# Designing a minibinder for a Kalanchoe cystatin domain

The surface the binder covers has two parts: a greasy helical stretch near the target's N-terminus, and a neighbouring beta sheet with its loops. The target is a cystatin domain-containing protein from Kalanchoe fedtschenkoi, and the binder has 82 residues, forming three helices and a long tail.

Target sequence: MNFKAQFILFLSLFARYVSGYIQDEKLDLNDVPKWIRIKNLQDPHVLTIARFAISQFDMETGSKLRFINVVTGYRQIIEGMNYRLIIRAEDCRAHTATNYEAFVYEQDAKQYKHLMYFRKALDDNSQE

Starting binder: DEEEEEKELIKFLYEEIPILREKLKKEVTPELATAFSFLFIIILKLAKKNPKFLPVLKKFKEMSKDFISDKPYDSFPFPEEE

Computed backbone of the complex, before any changes:
Amino acid sequence: MNFKAQFILFLSLFARYVSGYIQDEKLDLNDVPKWIRIKNLQDPHVLTIARFAISQFDMETGSKLRFINVVTGYRQIIEGMNYRLIIRAEDCRAHTATNYEAFVYEQDAKQYKHLMYFRKALDDNSQE
Amino acid sequence: DEEEEEKELIKFLYEEIPILREKLKKEVTPELATAFSFLFIIILKLAKKNPKFLPVLKKFKEMSKDFISDKPYDSFPFPEEE
């Protein structure tokens, strides 16, 4: 019936099981804080996350996006940091700027990032 | 037996990732995004403890590529968060 509820329940039970296996008591989905709006969208680290997301998107799709700015975003502490950003970028082939949503997980602040998803925001041509 | 337990866990994760992929393609919300990353964190921790979980991590990463697209998604462009 409700996939979201079933998935969250599954993760809660699974996390408890895995916590015993790896002996790491910090695995608790219920302890994940709310998303926090990013106040300073010009923060150099936020810009680094945005450029990483574009770089990964370009590599995966063969696109060539030119970063313009971060429009808005949220961060969430989760054994590292989740970022959800709306990024304005120009598709160099189409010469049009659009908004994209990127979700990046960053672990160990030091070196590991993973682009969880990257998708183009819906255009004004919603009648299609 | 820890080795058998590990084999069963690996098998379970390998079978569930494709199912999750298909369901997530239909709907991604802020709560599901959090849950999605939480699952990724669990898999990363498993692979760090035992390299036998590296194929599971690889399969999850391949699933993530399906959500990297230049096609518009039928989802809210930026949900309101409190």
């Amino acid at each position: 019936m409700n996939f979201k509820a079933q998935f969250i329940l599954f993760l809660s039970l699974f996390a408890r099981y895995v916590s015993g296996y790896i002996q790491d008591e910090k695995l608790d989905l219920n302890d994940v804080p709310k998303w926090i709006r990013i106040k300073n969208l010009q923060d150099p680290h936020v810009l680094t996350i945005a450029r990483f997301a574009i770089s990964q998107f370009d590599m995966e799709t063969g696109s060539k996006l030119r970063f313009i700015n971060v429009v808005t975003g949220y961060r969430q502490i989760i054994e590292g940091m989740n970022y959800r950003l709306i990024i304005r970028a120009e598709d160099c082939r189409a010469h049009t700027a659009t908004n994209y949503e990127a979700f990046v997980y960053e672990q160990d602040a030091k070196q590991y990032k993973h682009l969880m998803y990257f998708r183009k925001a819906l255009d004004d041509n919603s009648q299609e | 037996d820890e080795e058998e337990e590990e084999k069963e866990l690996i098998k379970f994760l390998y079978e569930e990732i494709p199912i999750l992929r298909e369901k997530l393609k239909k709907e991604v919300t802020p709560e599901l995004a959090t849950a999605f990353s939480f699952l990724f964190i669990i898999i990363l921790k498993l692979a760090k403890k035992n390299p036998k979980f590296l194929p599971v991590l690889k399969k999850f990463k391949e699933m993530s590529k399906d959500f990297i697209s230049d096609k518009p998604y039928d989802s809210f462009p930026f949900p309101e968060e409190e």

Every structure and outcome here is a model's prediction, not a laboratory measurement. Each variant is made from, and compared with, the working design, meaning the best so far. Substituted residues always belong to the binder, and the residues they contact belong to the target.

1. Q: What follows from Phe38 to Ile and Ser69 to Thr? Phe38, in helix 2, lies against target Ala15, Leu27, Asp28, Leu29 and Ile78, while Ser69, in the tail, pairs backbones with Phe118. A: The pair is predicted to be tolerated, with little change, and the starting design stays. Ile38 touches Leu11, Leu29 and Ile78, and Thr69 keeps the pairing. Both probably preserve enough of the original chemistry.

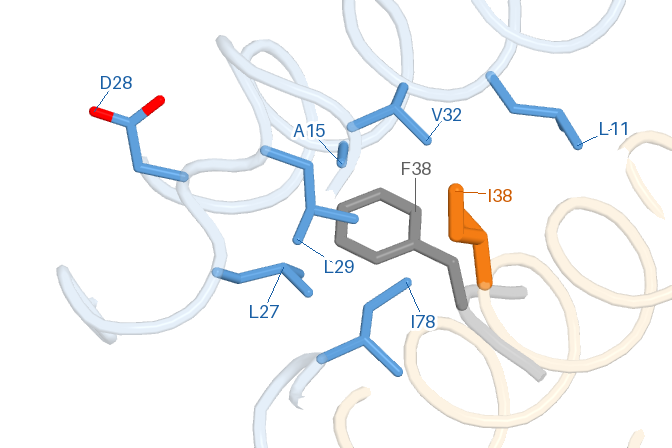
Phe38 to Ile near target Leu11, Leu29 and Ile78, with the old side chain gray, the new one orange and target residues blue. Throughout, dashed lines are the polar contacts of just the one model drawn; a bond that most other predictions lack is treated as absent in the text.

2. Q: How do Ala33 to Phe, Phe53 to Ile and Ser69 to Phe fare? Ala33 touches target Phe103, Phe53 in helix 3 meets Tyr21, and Ser69 pairs with Phe118. A: Computed binding goes down sharply. Phe33 adds Met116 and Tyr117, and Phe69 adds Arg119, but Ile53 leaves Tyr21, and helix 1 loses hydrogen bonds to Tyr17 and Tyr21. Extra bulk on the sheet may loosen the grip on the target's helix.

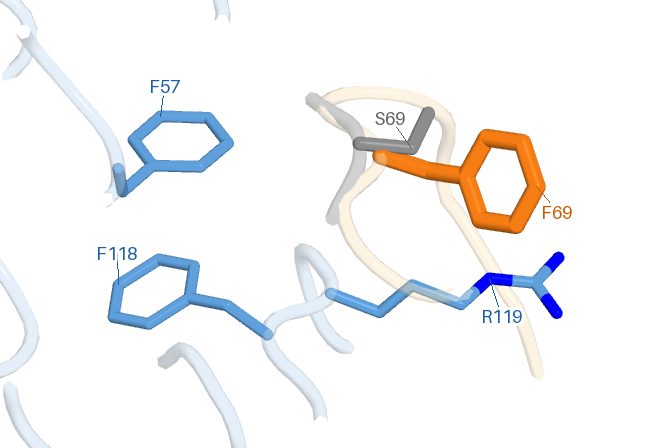
Ser69 to Phe beside target Phe57, Phe118 and Arg119.

3. Q: What about Glu6 to Ile and Ile68 to Val? Glu6, in helix 1, hydrogen-bonds to target Tyr21, and Ile68 rests on Phe57, Glu60 and Leu115. A: The modelled interaction gets weaker. Ile6 touches Tyr21 but cannot hydrogen-bond through its side chain, while Val68 meets the same partners with less bulk. Either loss could matter.

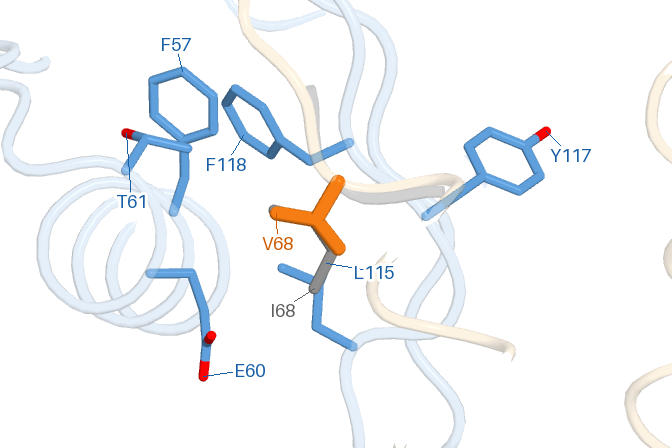
Ile68 to Val among target Phe57, Glu60 and Leu115.

4. Q: Where do Leu20 to Ile, Ser64 to Arg and Tyr73 to Val lead? Leu20 contacts target Phe3 and Phe7, Ser64 in helix 3 hydrogen-bonds to His114, and Tyr73 in the tail leans on Arg119. A: They are predicted to stabilize the complex, and all three enter the working design. Ile20 has no lasting contact. Arg64 forms a salt bridge with Glu60, bonds to the Leu115 backbone and touches Met116. Val73 keeps Arg119 and pairs backbones with Lys120 and Leu122. Arginine's reach and valine's preference for an extended backbone plausibly help, though neither is isolated.

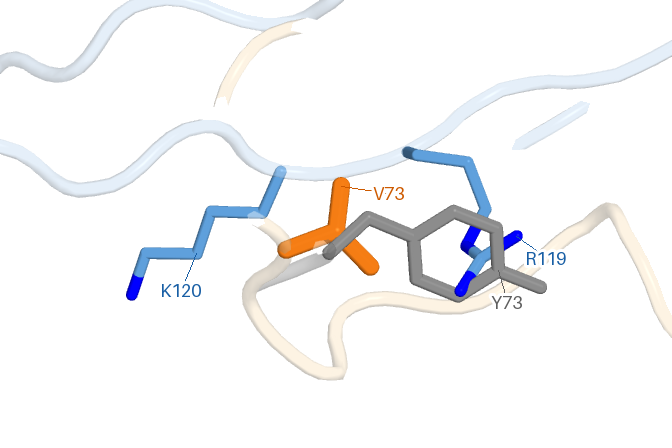
Tyr73 to Val next to target Arg119 and Lys120.

5. Q: What comes of Leu44 to Met, Lys45 to Ile and Arg64 to Phe? Leu44 grazes target Tyr105 and Gln107. Lys45 touches Ile22 and Leu27 and forms salt bridges with Asp24 and Glu79, while Arg64 engages Glu60, Leu115 and Met116. A: The set is predicted to be severely damaging, and the binder cannot be placed reliably. Removing positive charges that face acidic residues is a likely cause.

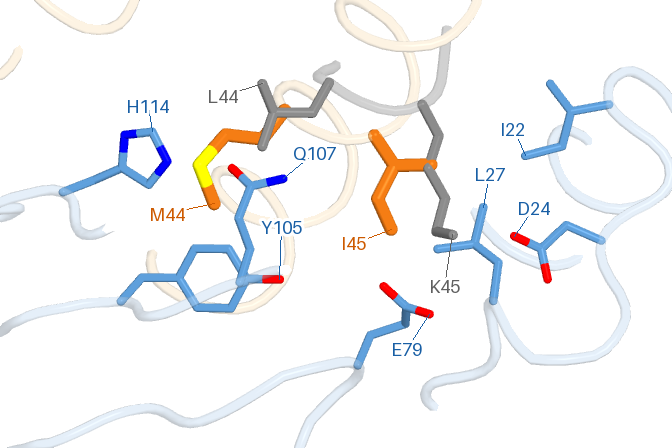
Lys45 to Ile and Leu44 to Met, overlaid on the earlier pose near target Asp24, Glu79 and Tyr105.

6. Q: What happens with Lys23 to Val, Thr34 to Tyr and Ser69 to Met? Lys23 touches target Phe3, Thr34 in helix 2 hydrogen-bonds to Trp35 and Gln76, and Ser69 pairs with Phe118. A: The modelled interaction gets far weaker, and no dependable arrangement emerges. Tyrosine may be too large for threonine's polar niche, although the other substitutions could contribute.

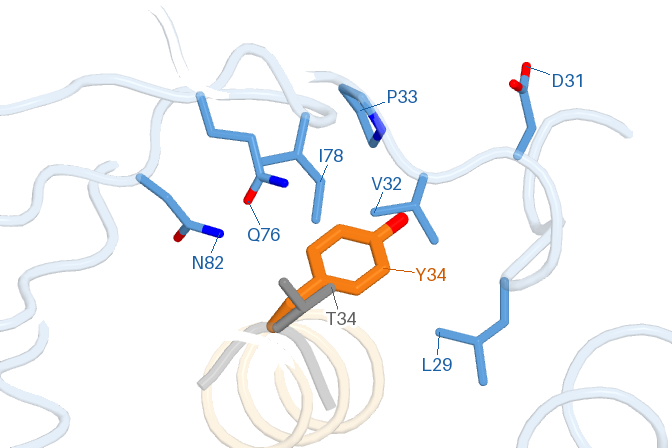
Thr34 to Tyr near target Val32, Gln76 and Asn82.

7. Q: How does the complex respond to Phe12 to Ile and Val28 to Leu? Phe12, in helix 1, meets target Phe10 and Phe14, and Val28, in the following loop, touches Tyr117. A: Computed binding stays about level, so the working design is unchanged. Both keep their partners, and Leu28 adds a backbone hydrogen bond to Arg119. Similar hydrophobic residues seem to serve here.

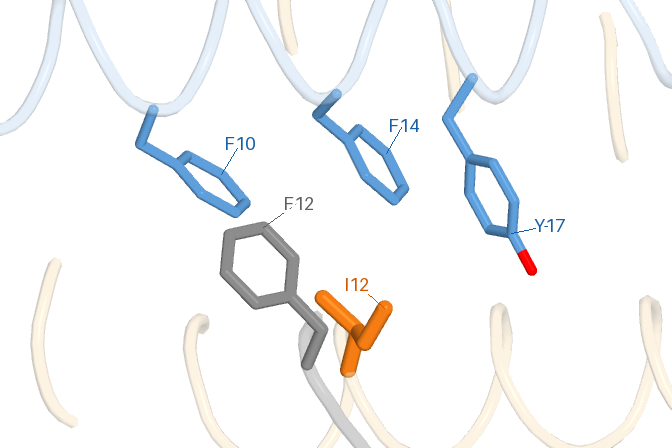
Phe12 to Ile beside target Phe10 and Phe14.

8. Q: What do Lys49 to Gln, Ser69 to Pro and Pro79 to Ile do? Lys49 lies along target Tyr21 and Ile22, Ser69 pairs with Phe118, and Pro79 makes a backbone hydrogen bond to Tyr74. A: They are expected to reduce affinity greatly, and the binder shifts. Gln49 disengages, Pro69 moves to Tyr117 and Arg119, and Ile79 settles along Lys34 to Arg37. Proline has no backbone NH to donate, which may explain the lost Phe118 pairing.

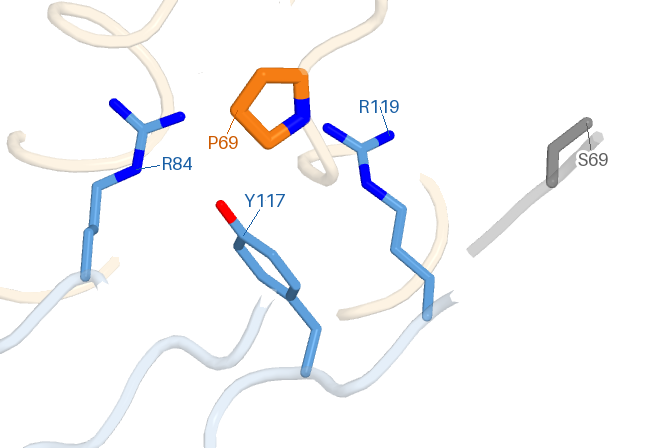
Ser69 to Pro near target Tyr117 and Arg119, with the old binder overlaid on the new pose.

9. Q: And Glu31 to Asp, Phe67 to Lys and Pro72 to Phe? Glu31 has no regular partner. Phe67, ending helix 3, touches target Tyr117 and pairs backbones with Phe118, and Pro72 contacts Leu122. A: These are predicted to destabilize the complex strongly. The binder repositions, Asp31 only brushes Lys4, and Lys67 and Phe72 lose contact. The segment along the sheet's edge has probably lost its anchors.

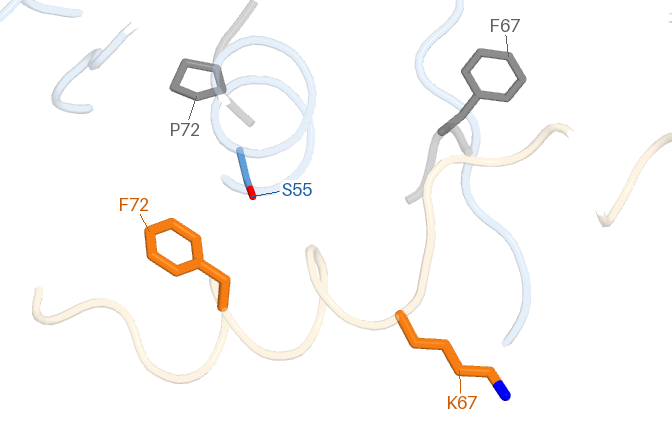
Pro72 to Phe and Phe67 to Lys with target Ser55, the old binder overlaid on the new pose.

10. Q: What results from Leu44 to Met, Arg64 to Gln and Ser75 to Val? Leu44 skims target Tyr105 and Gln107, Arg64 engages Glu60, Leu115 and Met116, and Ser75 skims Ala121. A: Computed binding goes down. Met44 rests on Tyr105, Val75 on Glu101 and Ala121, and Gln64 bonds to His114 and keeps Met116. These gains apparently do not repay the loss of arginine's salt bridge and backbone bond.

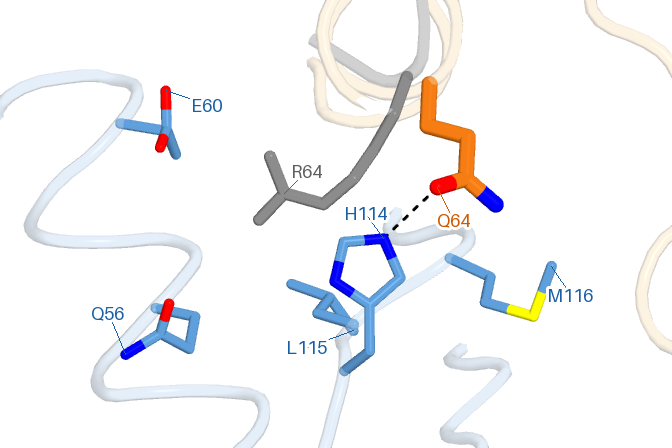
Arg64 to Gln near target Glu60, His114 and Leu115.

11. Q: How about Glu31 to Asp with Lys65 to Phe? Glu31, in helix 2, has no consistent contact, and Lys65, in helix 3, only grazes target Glu60. A: The modelled interaction becomes much weaker. Asp31 forms a salt bridge with Lys4 and Phe65 contacts His114 and Met116, but the binder moves and its Thr34 loses the bond to target Trp35. The new contacts may come at the expense of the overall fit. Asp31 also accompanies the shift in variant 9, so the ring alone cannot be blamed.

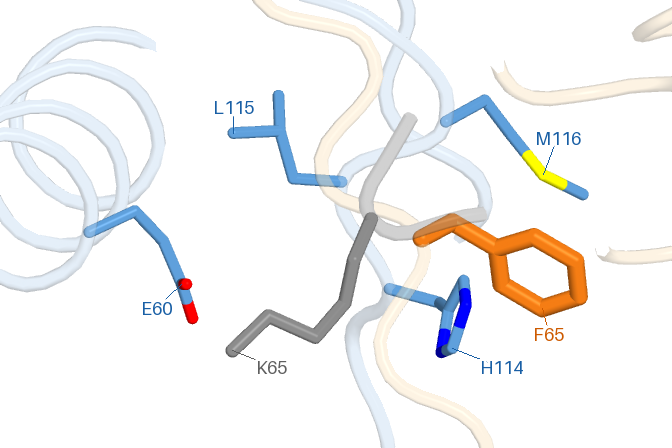
Lys65 to Phe beside target Glu60, His114 and Met116.

12. Q: What is the effect of Val28 to Trp and Phe78 to Met? Val28 touches target Tyr117, and Phe78, in the tail, covers Thr72, Tyr74, Arg84 and Ile86. A: The pair is expected to reduce affinity. Trp28 adds Phe103, but Met78 retains only Tyr74. A flat ring probably covers this part of the sheet better than a flexible chain.

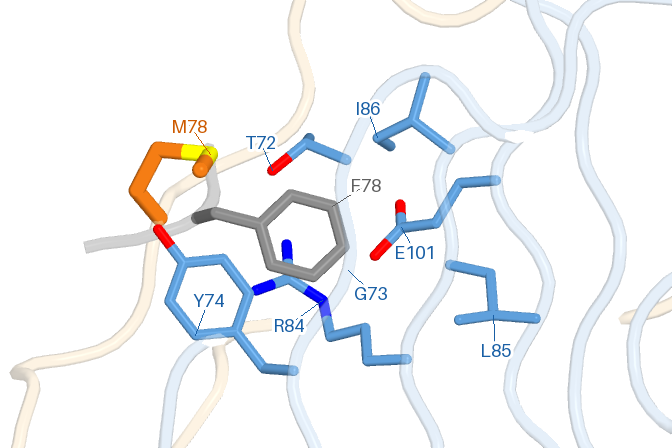
Phe78 to Met over target Tyr74, Arg84 and Ile86.

13. Q: What follows from Leu13 to Lys and Leu24 to Asp, both in helix 1? Leu13 contacts target Phe14, while Leu24 has no stable partner. A: A large drop in binding is predicted, and the binder's position becomes uncertain. Charge is probably unwelcome beside Phe14, and losing the leucines may also disturb the binder's own fold.

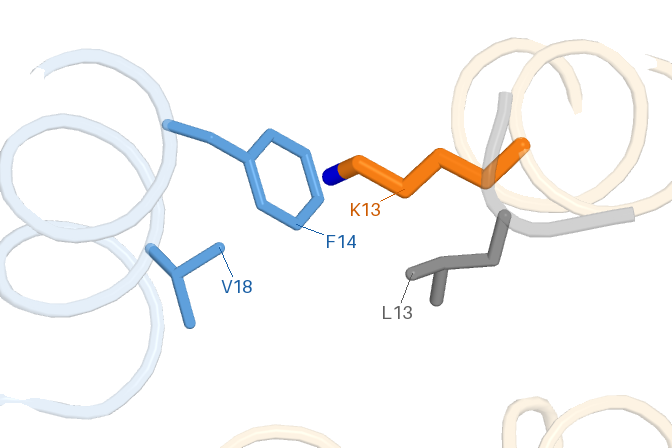
Leu13 to Lys, overlaid on the earlier pose near target Phe14 and Val18.

14. Q: How do Leu9 to Phe and Asp74 to Glu fare? Leu9, in helix 1, sits against target Tyr17 and Tyr21, and Asp74 brushes Leu122. A: Computed binding falls steeply. Glu74 still only brushes Leu122, whereas Phe9 contacts Phe3, Lys4 and Phe7 instead of the tyrosines. The ring may not fit the original site, upsetting how the helices meet.

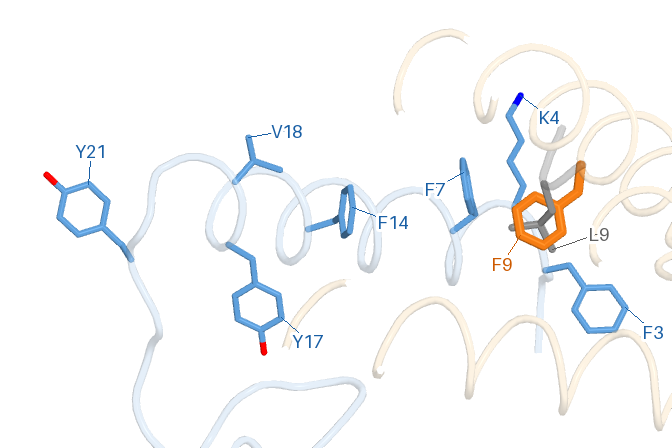
Leu9 to Phe with target Phe3, Phe7, Tyr17 and Tyr21.

15. Q: What about Leu9 to Ile and Glu16 to Phe? Leu9 touches target Tyr17 and Tyr21, and Glu16, further along helix 1, touches Phe10. A: The pair is predicted to be advantageous, and both join the working design. Ile9 keeps the tyrosines and adds Phe14 and Val18, while Phe16 contacts Phe7, Phe10 and Leu11. Fuller hydrophobic cover of this greasy helix is the likely benefit, though the credit cannot be divided.

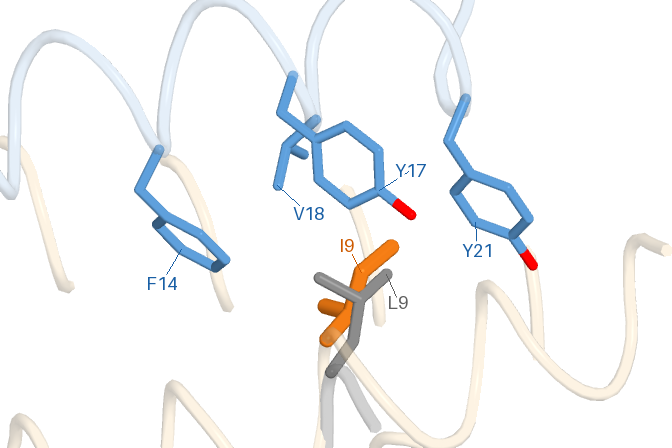
Leu9 to Ile among target Phe14, Tyr17, Val18 and Tyr21.

16. Q: Where do Leu13 to Glu, Phe67 to Leu and Pro79 to Leu lead? Leu13 meets target Phe14, Phe67 engages Tyr117 and Phe118, and Pro79 rests on Trp35 and Tyr74, also bonding to the latter. A: They are predicted to destabilize the complex greatly, and the binder is displaced. Leu67 keeps its contacts, but Glu13 leaves Phe14 and Leu79 moves to Ile86. Together with variant 13, this suggests that position 13 takes neither charge well.

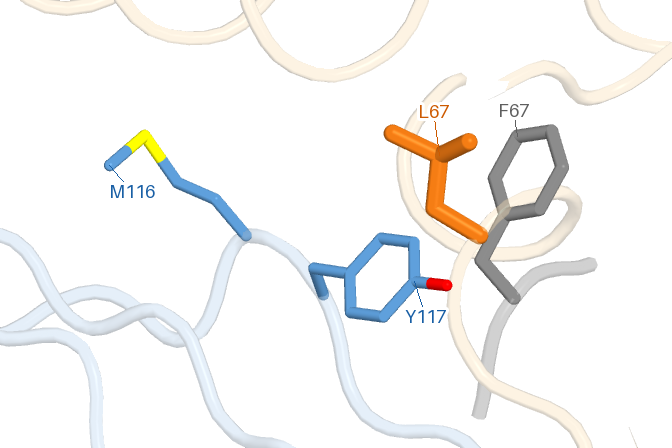
Phe67 to Leu beside target Met116 and Tyr117.

17. Q: What happens when Phe12 to Ile is combined with Phe38 to Ile? Phe12 touches target Phe14, and Phe38 now spans Leu11, Ala15, Leu27, Asp28, Leu29, Val32 and Ile78. A: The modelled interaction weakens. Ile12 keeps Phe14, but Ile38 holds only Leu11, Leu29 and Ile78. Each appears earlier in a tolerated variant, so small packing losses may add up, or the changed working design may depend more on these rings.

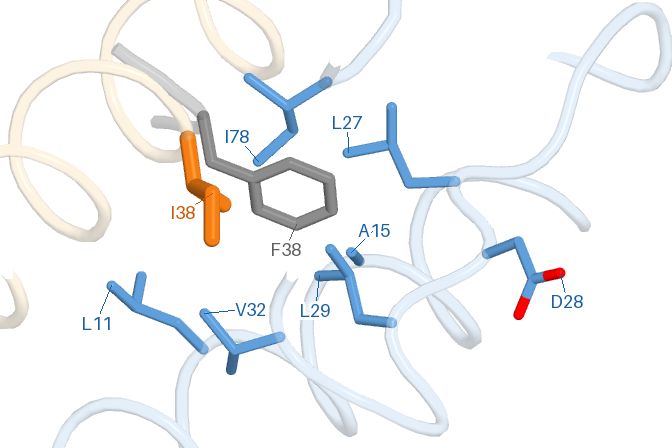
Phe38 to Ile among target Leu11, Leu27, Leu29, Val32 and Ile78.

18. Q: What comes of Val28 to Leu and Pro79 to Gly? Val28 contacts target Tyr117 and Arg119, and Pro79 engages Trp35 and Tyr74. A: Computed binding goes down. Leu28 keeps only Tyr117, and Gly79 loses its hold. Since Leu28 is tolerated in variant 7, suspicion falls on glycine, which removes the ring and probably loosens the tail.

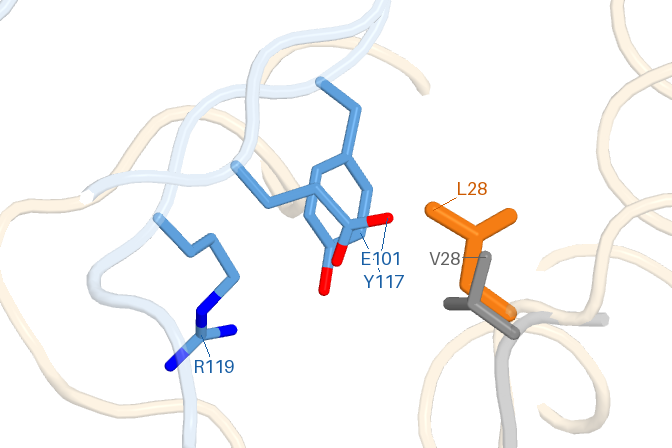
Val28 to Leu near target Tyr117 and Arg119.

The best design is variant 15, carrying Leu9 to Ile, Glu16 to Phe, Leu20 to Ile, Ser64 to Arg and Tyr73 to Val. Its interface is confidently modelled, and its predicted binding is far stronger than the starting design's.

Final binder: DEEEEEKEIIKFLYEFIPIIREKLKKEVTPELATAFSFLFIIILKLAKKNPKFLPVLKKFKEMRKDFISDKPVDSFPFPEEE

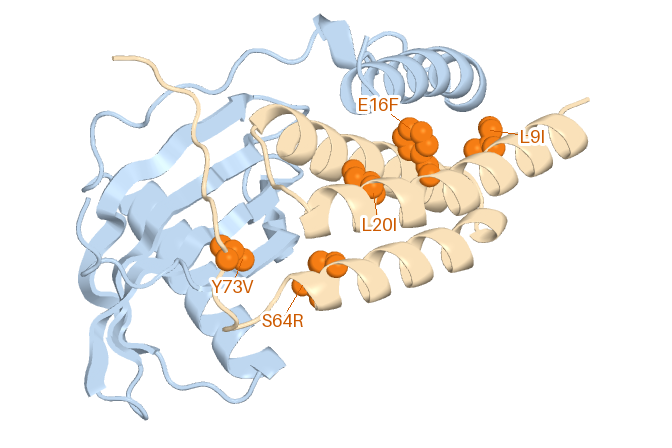
The whole final complex, with the target pale blue, the binder pale orange and side chains that differ from the start as orange spheres.

What does this target want? Along its helix from Phe7 to Tyr21, the predictions favor hydrophobic cover from binder Ile9, Leu13, Phe16 and Phe38, with Glu6 hydrogen-bonding to target Tyr21. They favor small, polar binder Thr34 beside target Trp35 and Gln76, and binder Lys45 facing target Asp24 and Glu79. At the sheet's edge, they favor a long, positive side chain at binder position 64, able to reach the target Leu115 backbone, and backbone pairing from binder Phe67, Ser69 and Val73 to target Phe118 and Lys120. Binder Phe78 and Pro79 supply rings that hold the tail against target Tyr74.

Because substitutions always come in groups, the cautions for the binder are inferences. The predictions disfavor charge at position 13, bulky rings at 9 and 34, proline at 69, loss of the positive charges at 45 and 64, and replacement of the rings at 78 and 79.